# Tuning an antibody interface against a YlxR family protein

The target is a YlxR family protein from Chloroflexota, and the binder is an antibody Fv.

Target sequence: MTRSTAKSKKSKRKPRHVPKRTCVGCRRVDEKRALIRVVRRPDGVFVDPTGKMPGRGAYLHDDPACWERGLQGALARALKTELTTEDQQRLQTFAATLKAHPAEEPDA

Starting design: VH: EVTLKESGPALVKPTQTLTLTCTFSGFSFLKDGATVGWIRQPPGKALEWLANIYALDSKVYNPSLKNRLTISKDTSKNQVVLTMTNMDPVDTATYYCARNNDLGIKVWGQGTMVTVSS VL: DIQMTQSPSSLSASVGDRVTITCLASEDINDYLAWYQQKPGKAPKLLIYAADSLESGVPSRFSGSGSGTDYTLTISSLQPEDFATYYCQQVYGLVWTFGGGTKVEIK

Predicted structure:
Amino acid sequence: MTRSTAKSKKSKRKPRHVPKRTCVGCRRVDEKRALIRVVRRPDGVFVDPTGKMPGRGAYLHDDPACWERGLQGALARALKTELTTEDQQRLQTFAATLKAHPAEEPDA
Amino acid sequence: EVTLKESGPALVKPTQTLTLTCTFSGFSFLKDGATVGWIRQPPGKALEWLANIYALDSKVYNPSLKNRLTISKDTSKNQVVLTMTNMDPVDTATYYCARNNDLGIKVWGQGTMVTVSS
Amino acid sequence: DIQMTQSPSSLSASVGDRVTITCLASEDINDYLAWYQQKPGKAPKLLIYAADSLESGVPSRFSGSGSGTDYTLTISSLQPEDFATYYCQQVYGLVWTFGGGTKVEIK
Repeated sequence: MTRSTAKSKKSKRKPRHVPKRTCVGCRRVDEKRALIRVVRRPDGVFVDPTGKMPGRGAYLHDDPACWERGLQGALARALKTELTTEDQQRLQTFAATLKAHPAEEPDA
Repeated sequence: EVTLKESGPALVKPTQTLTLTCTFSGFSFLKDGATVGWIRQPPGKALEWLANIYALDSKVYNPSLKNRLTISKDTSKNQVVLTMTNMDPVDTATYYCARNNDLGIKVWGQGTMVTVSS
Repeated sequence: DIQMTQSPSSLSASVGDRVTITCLASEDINDYLAWYQQKPGKAPKLLIYAADSLESGVPSRFSGSGSGTDYTLTISSLQPEDFATYYCQQVYGLVWTFGGGTKVEIK
């Protein structure tokens, strides 16, 4: 996306690095900032809105289909932990607030 | 014990819409985080996945059939309904509903044979 | 869409033989592969999930192996009740695909 207008030696603008991650639900790669981080902590598994909480992380699109897949096992495997009943309820409550993204539908 | 049973017509004429109902027991969508799917198998041929419906009402369809398929659920009746429009003799198959998770299909219904002919 | 190429399409073997069946995925599916057994007139039954995990109640002569795009189902000592058709399935993404099946006939 970022276009380099490189030219004179006086213009030193570097291309931006855009970190990418794989959604554990749909398995597609996207920019990290377009994904929701879920983090494993000593006291449970939580949504990490800032992306800065310490711990092992996993990533999901803001799409309910990805989260339903994640809650069925993909999150637990990526985080190398089991989800407790409390973790499951917390994450399901968050997932219920999500709205399907039209770009998720496959092209016929 | 988890069980699923398919019901619907055994015979459908070309161009008609097929409606199949899956009635299940032994699990619930929200309490168990369940997924119900549909798979078909033409006589003597391979299995073909059709659609999944998830606990939070997300739906995913086989892309080659997506314009012909609609899946829905009625959690109060423990039912999932599949409709398939514009039936053709090549759609003659056994149709299965199934409970699945993200690693595969755990429990299959017995299947129902649907014949599409004039 | 991820395609699954299963081979062979059929085979004949004797009781006690070691049988192998392969599935090739068109892209890396990261062990999101299941194997099913289907006997004539019956619904399929899950044998192996996650490429190599044996489903509860399935005899230990069945095993799964492989990674990436290449996966194998092995029956270490074929029994008469193993006459069936076997299918692989990728469940890597939201859209699922079966292999074409392998019919195992016992001599």

The site is mostly helical, with A65, E68, R69, Q72 and R77 in one stretch and Q92 and A95 in another. Loop residue C26 and strand residue R27 lie alongside.

Binder residues carry H: (heavy chain) or L: (light chain), while target residues have no prefix. Numbering is sequential along each chain. All structures and binding changes here are computational predictions, not observations.

## 1. L:V91->A

Problem: In CDR-L3, L:V91 hydrogen-bonds to R69 through its backbone. Can alanine stand in?

Solution: Computed binding goes down, and the start remains the working design. No reliable pose emerges, but valine may support the loop's shape.

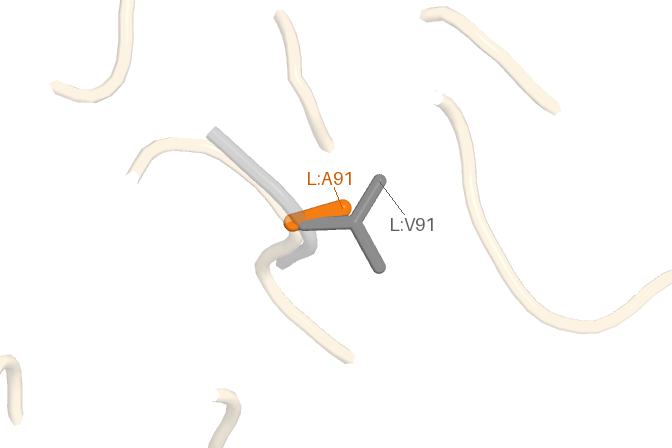
L:V91->A, old side chain gray and new orange, with no target residue (blue in other close-ups) near enough to draw. The close-ups each come from a single predicted structure, whose polar contacts are dashed; the text follows the consensus of the predictions, so the two can differ.

## 2. H:T35->K

Problem: H:T35 in CDR-H1 hydrogen-bonds to Q72. What does a long, charged lysine do here?

Solution: It brings a large predicted loss, and the complex cannot be modelled confidently. Lysine probably lacks room beside Q72.

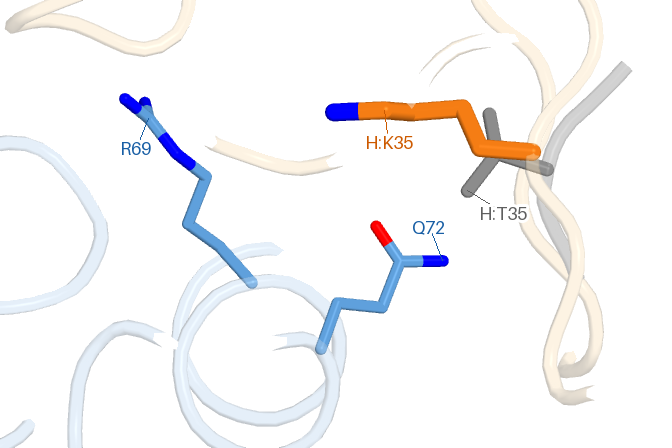
H:T35->K with target R69 and Q72.

## 3. H:G33->M

Problem: H:G33, also in CDR-H1, offers Q72 a backbone hydrogen bond. What follows from adding a methionine side chain?

Solution: The modelled interface improves, and this mutant becomes the working design. Methionine keeps the bond and lies against E68, L71 and Q92. This added packing apparently outweighs that lost between L:Y32 and R77.

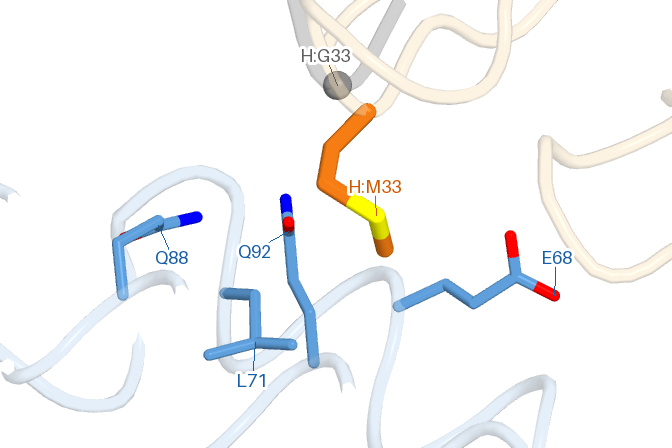
H:G33->M with target E68, L71, Q88 and Q92.

## 4. H:D102->Y

Problem: In CDR-H3, H:D102 forms a salt bridge with R77 and hydrogen-bonds to the backbone of A74. It also meets R69 and Q72 through packing and its own backbone hydrogen bonds. How does tyrosine compare?

Solution: Tyrosine is expected to hurt. It adds packing against G73 and A74 but gives up the salt bridge and A74 bond, while H:L103 leaves R77. Extra surface seems a poor exchange for those polar contacts.

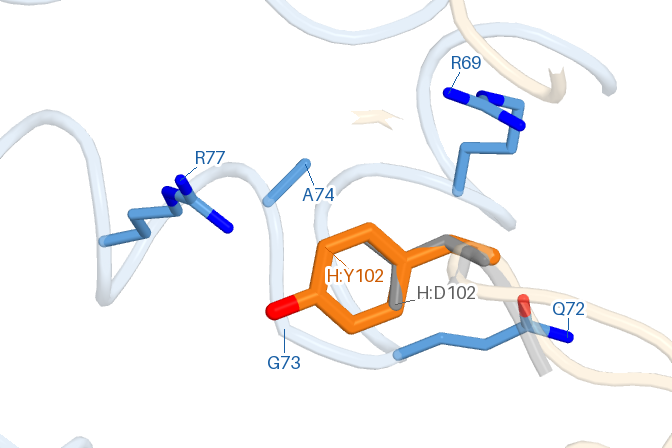
H:D102->Y with target R69, Q72, G73, A74 and R77.

## 5. L:L94->G

Problem: L:L94 in CDR-L3 rests against C26, A65 and R69. What happens without its side chain?

Solution: Computed binding goes down sharply, leaving no dependable pose. Glycine likely removes useful nonpolar packing and loosens the loop.

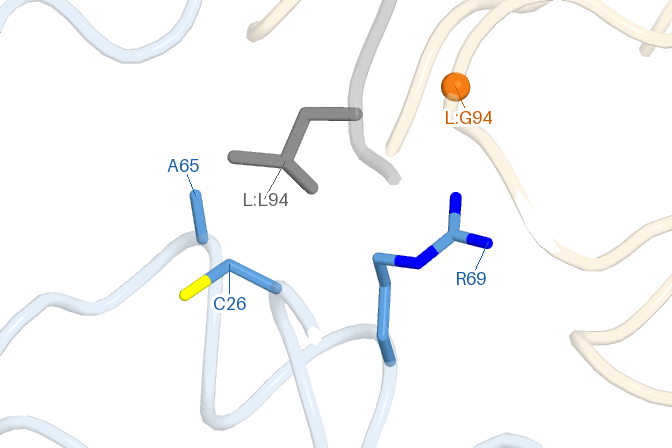
L:L94->G with target C26, A65 and R69.

## 6. H:D102->E

Problem: H:D102 pairs with R77 and contacts R69, Q72 and A74. Does the same charge serve on a longer side chain?

Solution: Glutamate is predicted to weaken binding. It touches R69, Q72 and G73 but loses the salt bridge and the hydrogen bonds to A74 and R69. The placement of the charge appears to matter.

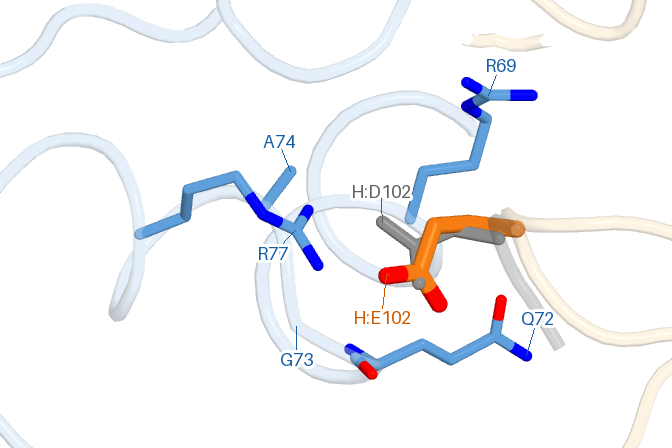
H:D102->E with target R69, Q72, G73, A74 and R77.

## 7. L:G93->K

Problem: The backbone of L:G93 in CDR-L3 hydrogen-bonds to R69. How does lysine fare?

Solution: The modelled interface deteriorates. Lysine reaches R27 and forms a salt bridge with D107, but the R69 bond disappears and L:L94 parts from A65. A positive charge among arginines may displace the loop.

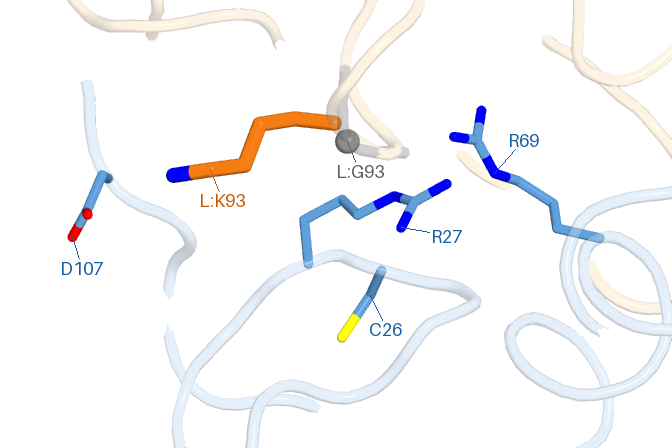
L:G93->K with target C26, R27, R69 and D107.

## 8. L:Y92->F

Problem: Neighbouring L:Y92 leans on R27 and makes a backbone hydrogen bond to R69. What does removing its hydroxyl do?

Solution: The substitution is expected to help and joins the working design. Both contacts persist, and the backbones of L:F92 and L:V91 now bond to R27. Farther away, E68 gains a backbone bond from H:D57 and packing from H:S58. The plainer ring may let the loop settle closer.

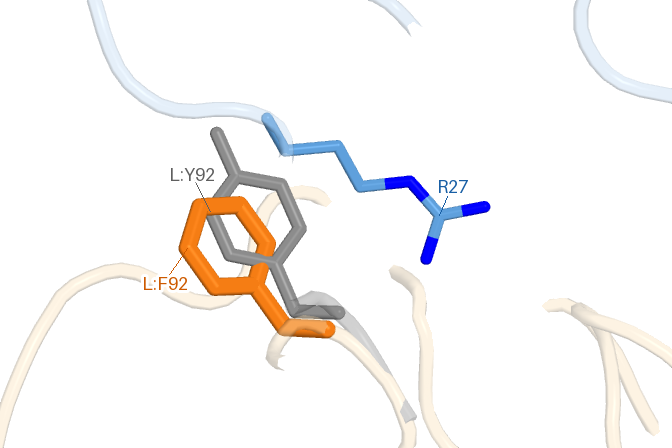
L:Y92->F with target R27.

## 9. H:T35->S

Problem: H:T35 still hydrogen-bonds to Q72. What if it keeps its hydroxyl but sheds its methyl group?

Solution: Computed binding goes up, so serine is carried forward. The hydrogen bond remains, and H:Y54 now touches Q72 too. A smaller side chain plausibly eases crowding, which fits the lysine result.

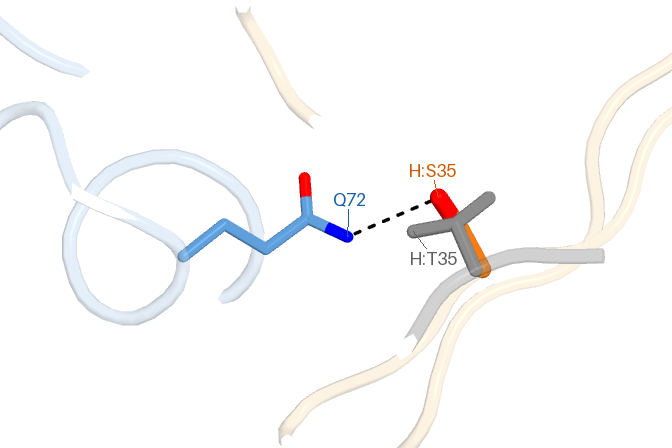
H:T35->S with target Q72.

## 10. H:L103->D

Problem: H:L103 in CDR-H3 lies against R77. How does an acid fare beside this arginine?

Solution: The result is a predicted loss. Aspartate finds no lasting target partner. H:D102 shifts into a salt bridge with R69 and drops its backbone bond to Q72, while L:F92 loses its bond to R69. A second acid may unsettle the loop.

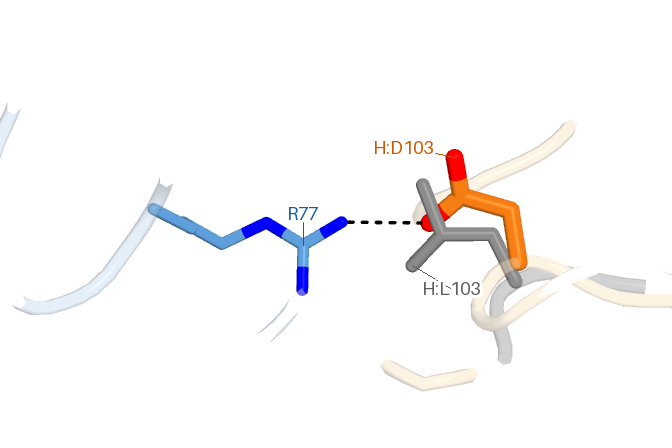
H:L103->D with target R77.

## 11. H:D102->S

Problem: In the working design, H:D102 now forms salt bridges with R27 and R77, makes backbone bonds to R27 and Q72, and touches R69. Is a small, neutral polar residue enough?

Solution: Serine is predicted to weaken binding greatly. Its pose is uncertain, but removing the charge between two arginines is a likely cause.

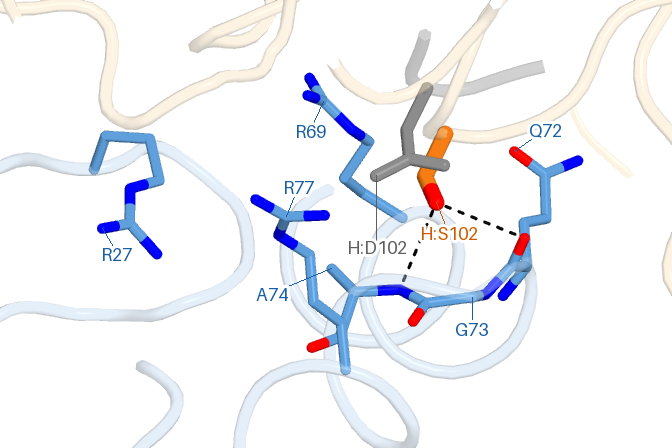
H:D102->S with target residues including R27, R69, Q72 and R77.

## 12. L:Y32->W

Problem: L:Y32 in CDR-L1 now sits against R27. Does a larger ring change anything?

Solution: Computed binding is about the same, and tyrosine stays. Tryptophan also covers R27, although L:F92 loses its backbone bond there. Either ring seems adequate.

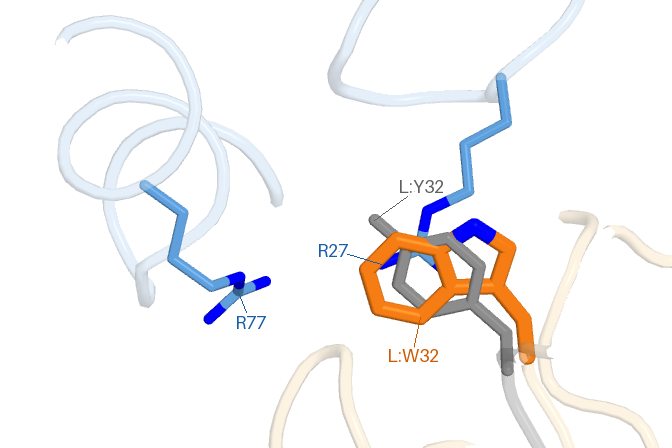
L:Y32->W with target R27 and R77.

## 13. H:S58->W

Problem: H:S58 in CDR-H2 nestles against A65 and E68. Its hydroxyl bonds to E68 and the A65 backbone, and its own backbone also bonds to E68. What does tryptophan offer?

Solution: It is expected to hurt. Its packing and backbone bond survive, but the hydroxyl bonds vanish, H:M33 leaves E68 and L:L94 leaves C26. Bulk apparently cannot replace a well-placed hydroxyl.

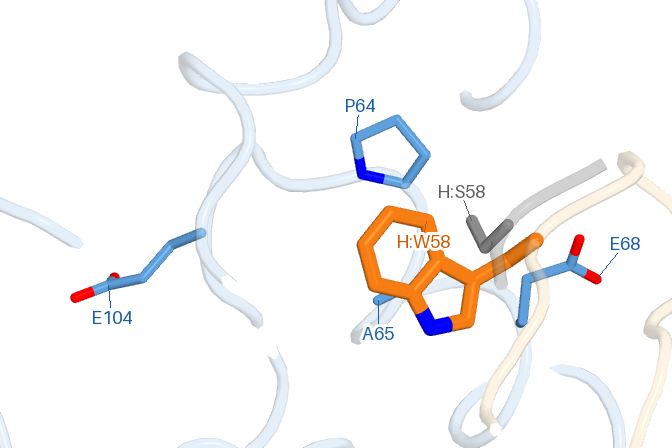
H:S58->W with target P64, A65, E68 and E104.

## 14. L:G93->Y

Problem: L:G93 still contributes its backbone bond to R69. What about an uncharged aromatic residue here?

Solution: Predicted binding is essentially unchanged, so glycine remains. Unlike lysine, tyrosine preserves the R69 bond, and it lies against R27 and R28. New contacts from H:D102 and L:Y32 may be offset by L:V91 and L:F92 losing their backbone bonds to R27.

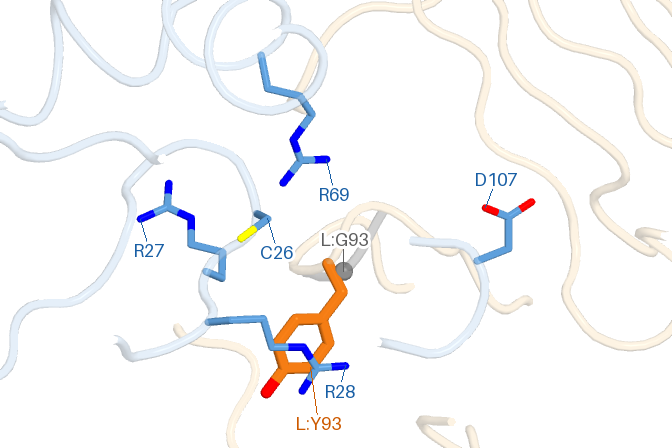
L:G93->Y with target residues including R27, R28 and R69.

## 15. H:D102->L

Problem: H:D102 bridges R27 and R77 while contacting R69 and Q72. Can leucine, similarly shaped but nonpolar, take over?

Solution: The predicted loss is large, with no trustworthy pose. Together with the other substitutions here, this suggests a need for both aspartate's charge and its short reach.

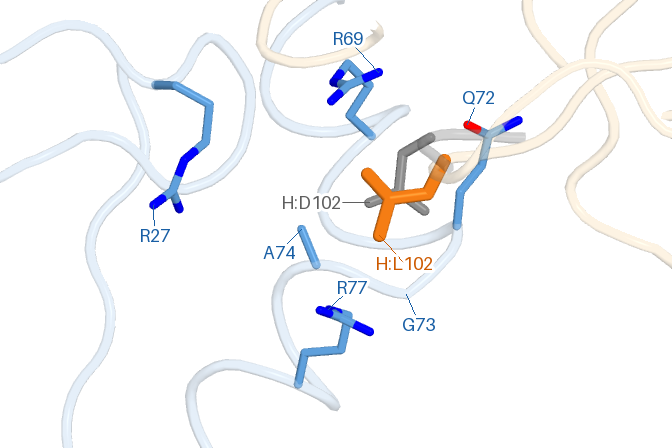
H:D102->L with target residues including R27, R69, Q72 and R77.

## 16. H:L56->F

Problem: H:L56 in CDR-H2 touches E68 and A95, and its backbone bonds to E68. How does phenylalanine compare?

Solution: Computed binding goes down, and leucine stays. The mutant retains those contacts and adds Q92, so the contacts do not explain the loss.

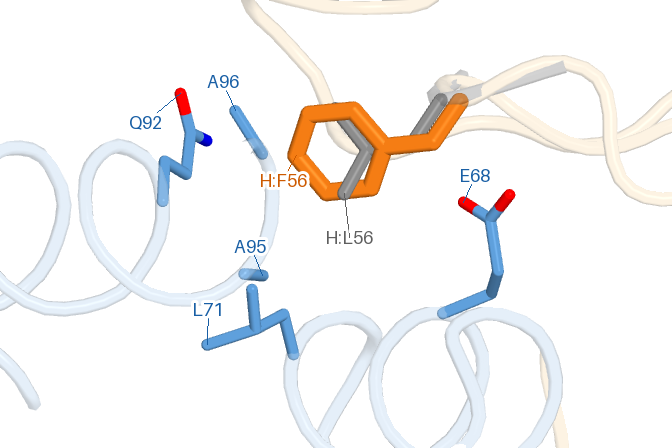
H:L56->F with target E68, L71, Q92, A95 and A96.

## What this target wants

The best design overall is H:G33->M/H:T35->S/L:Y92->F. Its interface is modelled with confidence, and its predicted gain over the start is large.

Final design: VH: EVTLKESGPALVKPTQTLTLTCTFSGFSFLKDMASVGWIRQPPGKALEWLANIYALDSKVYNPSLKNRLTISKDTSKNQVVLTMTNMDPVDTATYYCARNNDLGIKVWGQGTMVTVSS VL: DIQMTQSPSSLSASVGDRVTITCLASEDINDYLAWYQQKPGKAPKLLIYAADSLESGVPSRFSGSGSGTDYTLTISSLQPEDFATYYCQQVFGLVWTFGGGTKVEIK

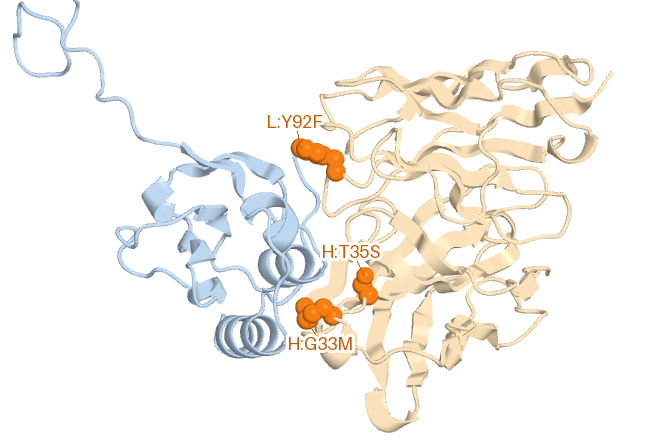
The final complex, target pale blue and binder pale orange, with side chains that differ from the start as orange spheres.

The predictions favor a short acid at H:102, where aspartate pairs with both R27 and R77. Around E68 and Q72, they favor small hydroxyl side chains at H:35 and H:58, with methionine at H:33 reaching across to L71 and Q92. Leucines at H:56, H:103 and L:94 supply nonpolar packing.

Backbone hydrogen bonds also carry the modelled interface, from CDR-H2 to E68 and from CDR-L3 to R27 and R69. Valine at L:91 and phenylalanine at L:92 suit this arrangement, while L:93 accepts glycine or tyrosine and L:32 accepts tyrosine or tryptophan.

The predictions argue against replacing H:D102, placing a second acid beside it, putting lysine at H:35 or L:93, trimming L:V91 or L:L94, and adding aromatic bulk at H:56 or H:58.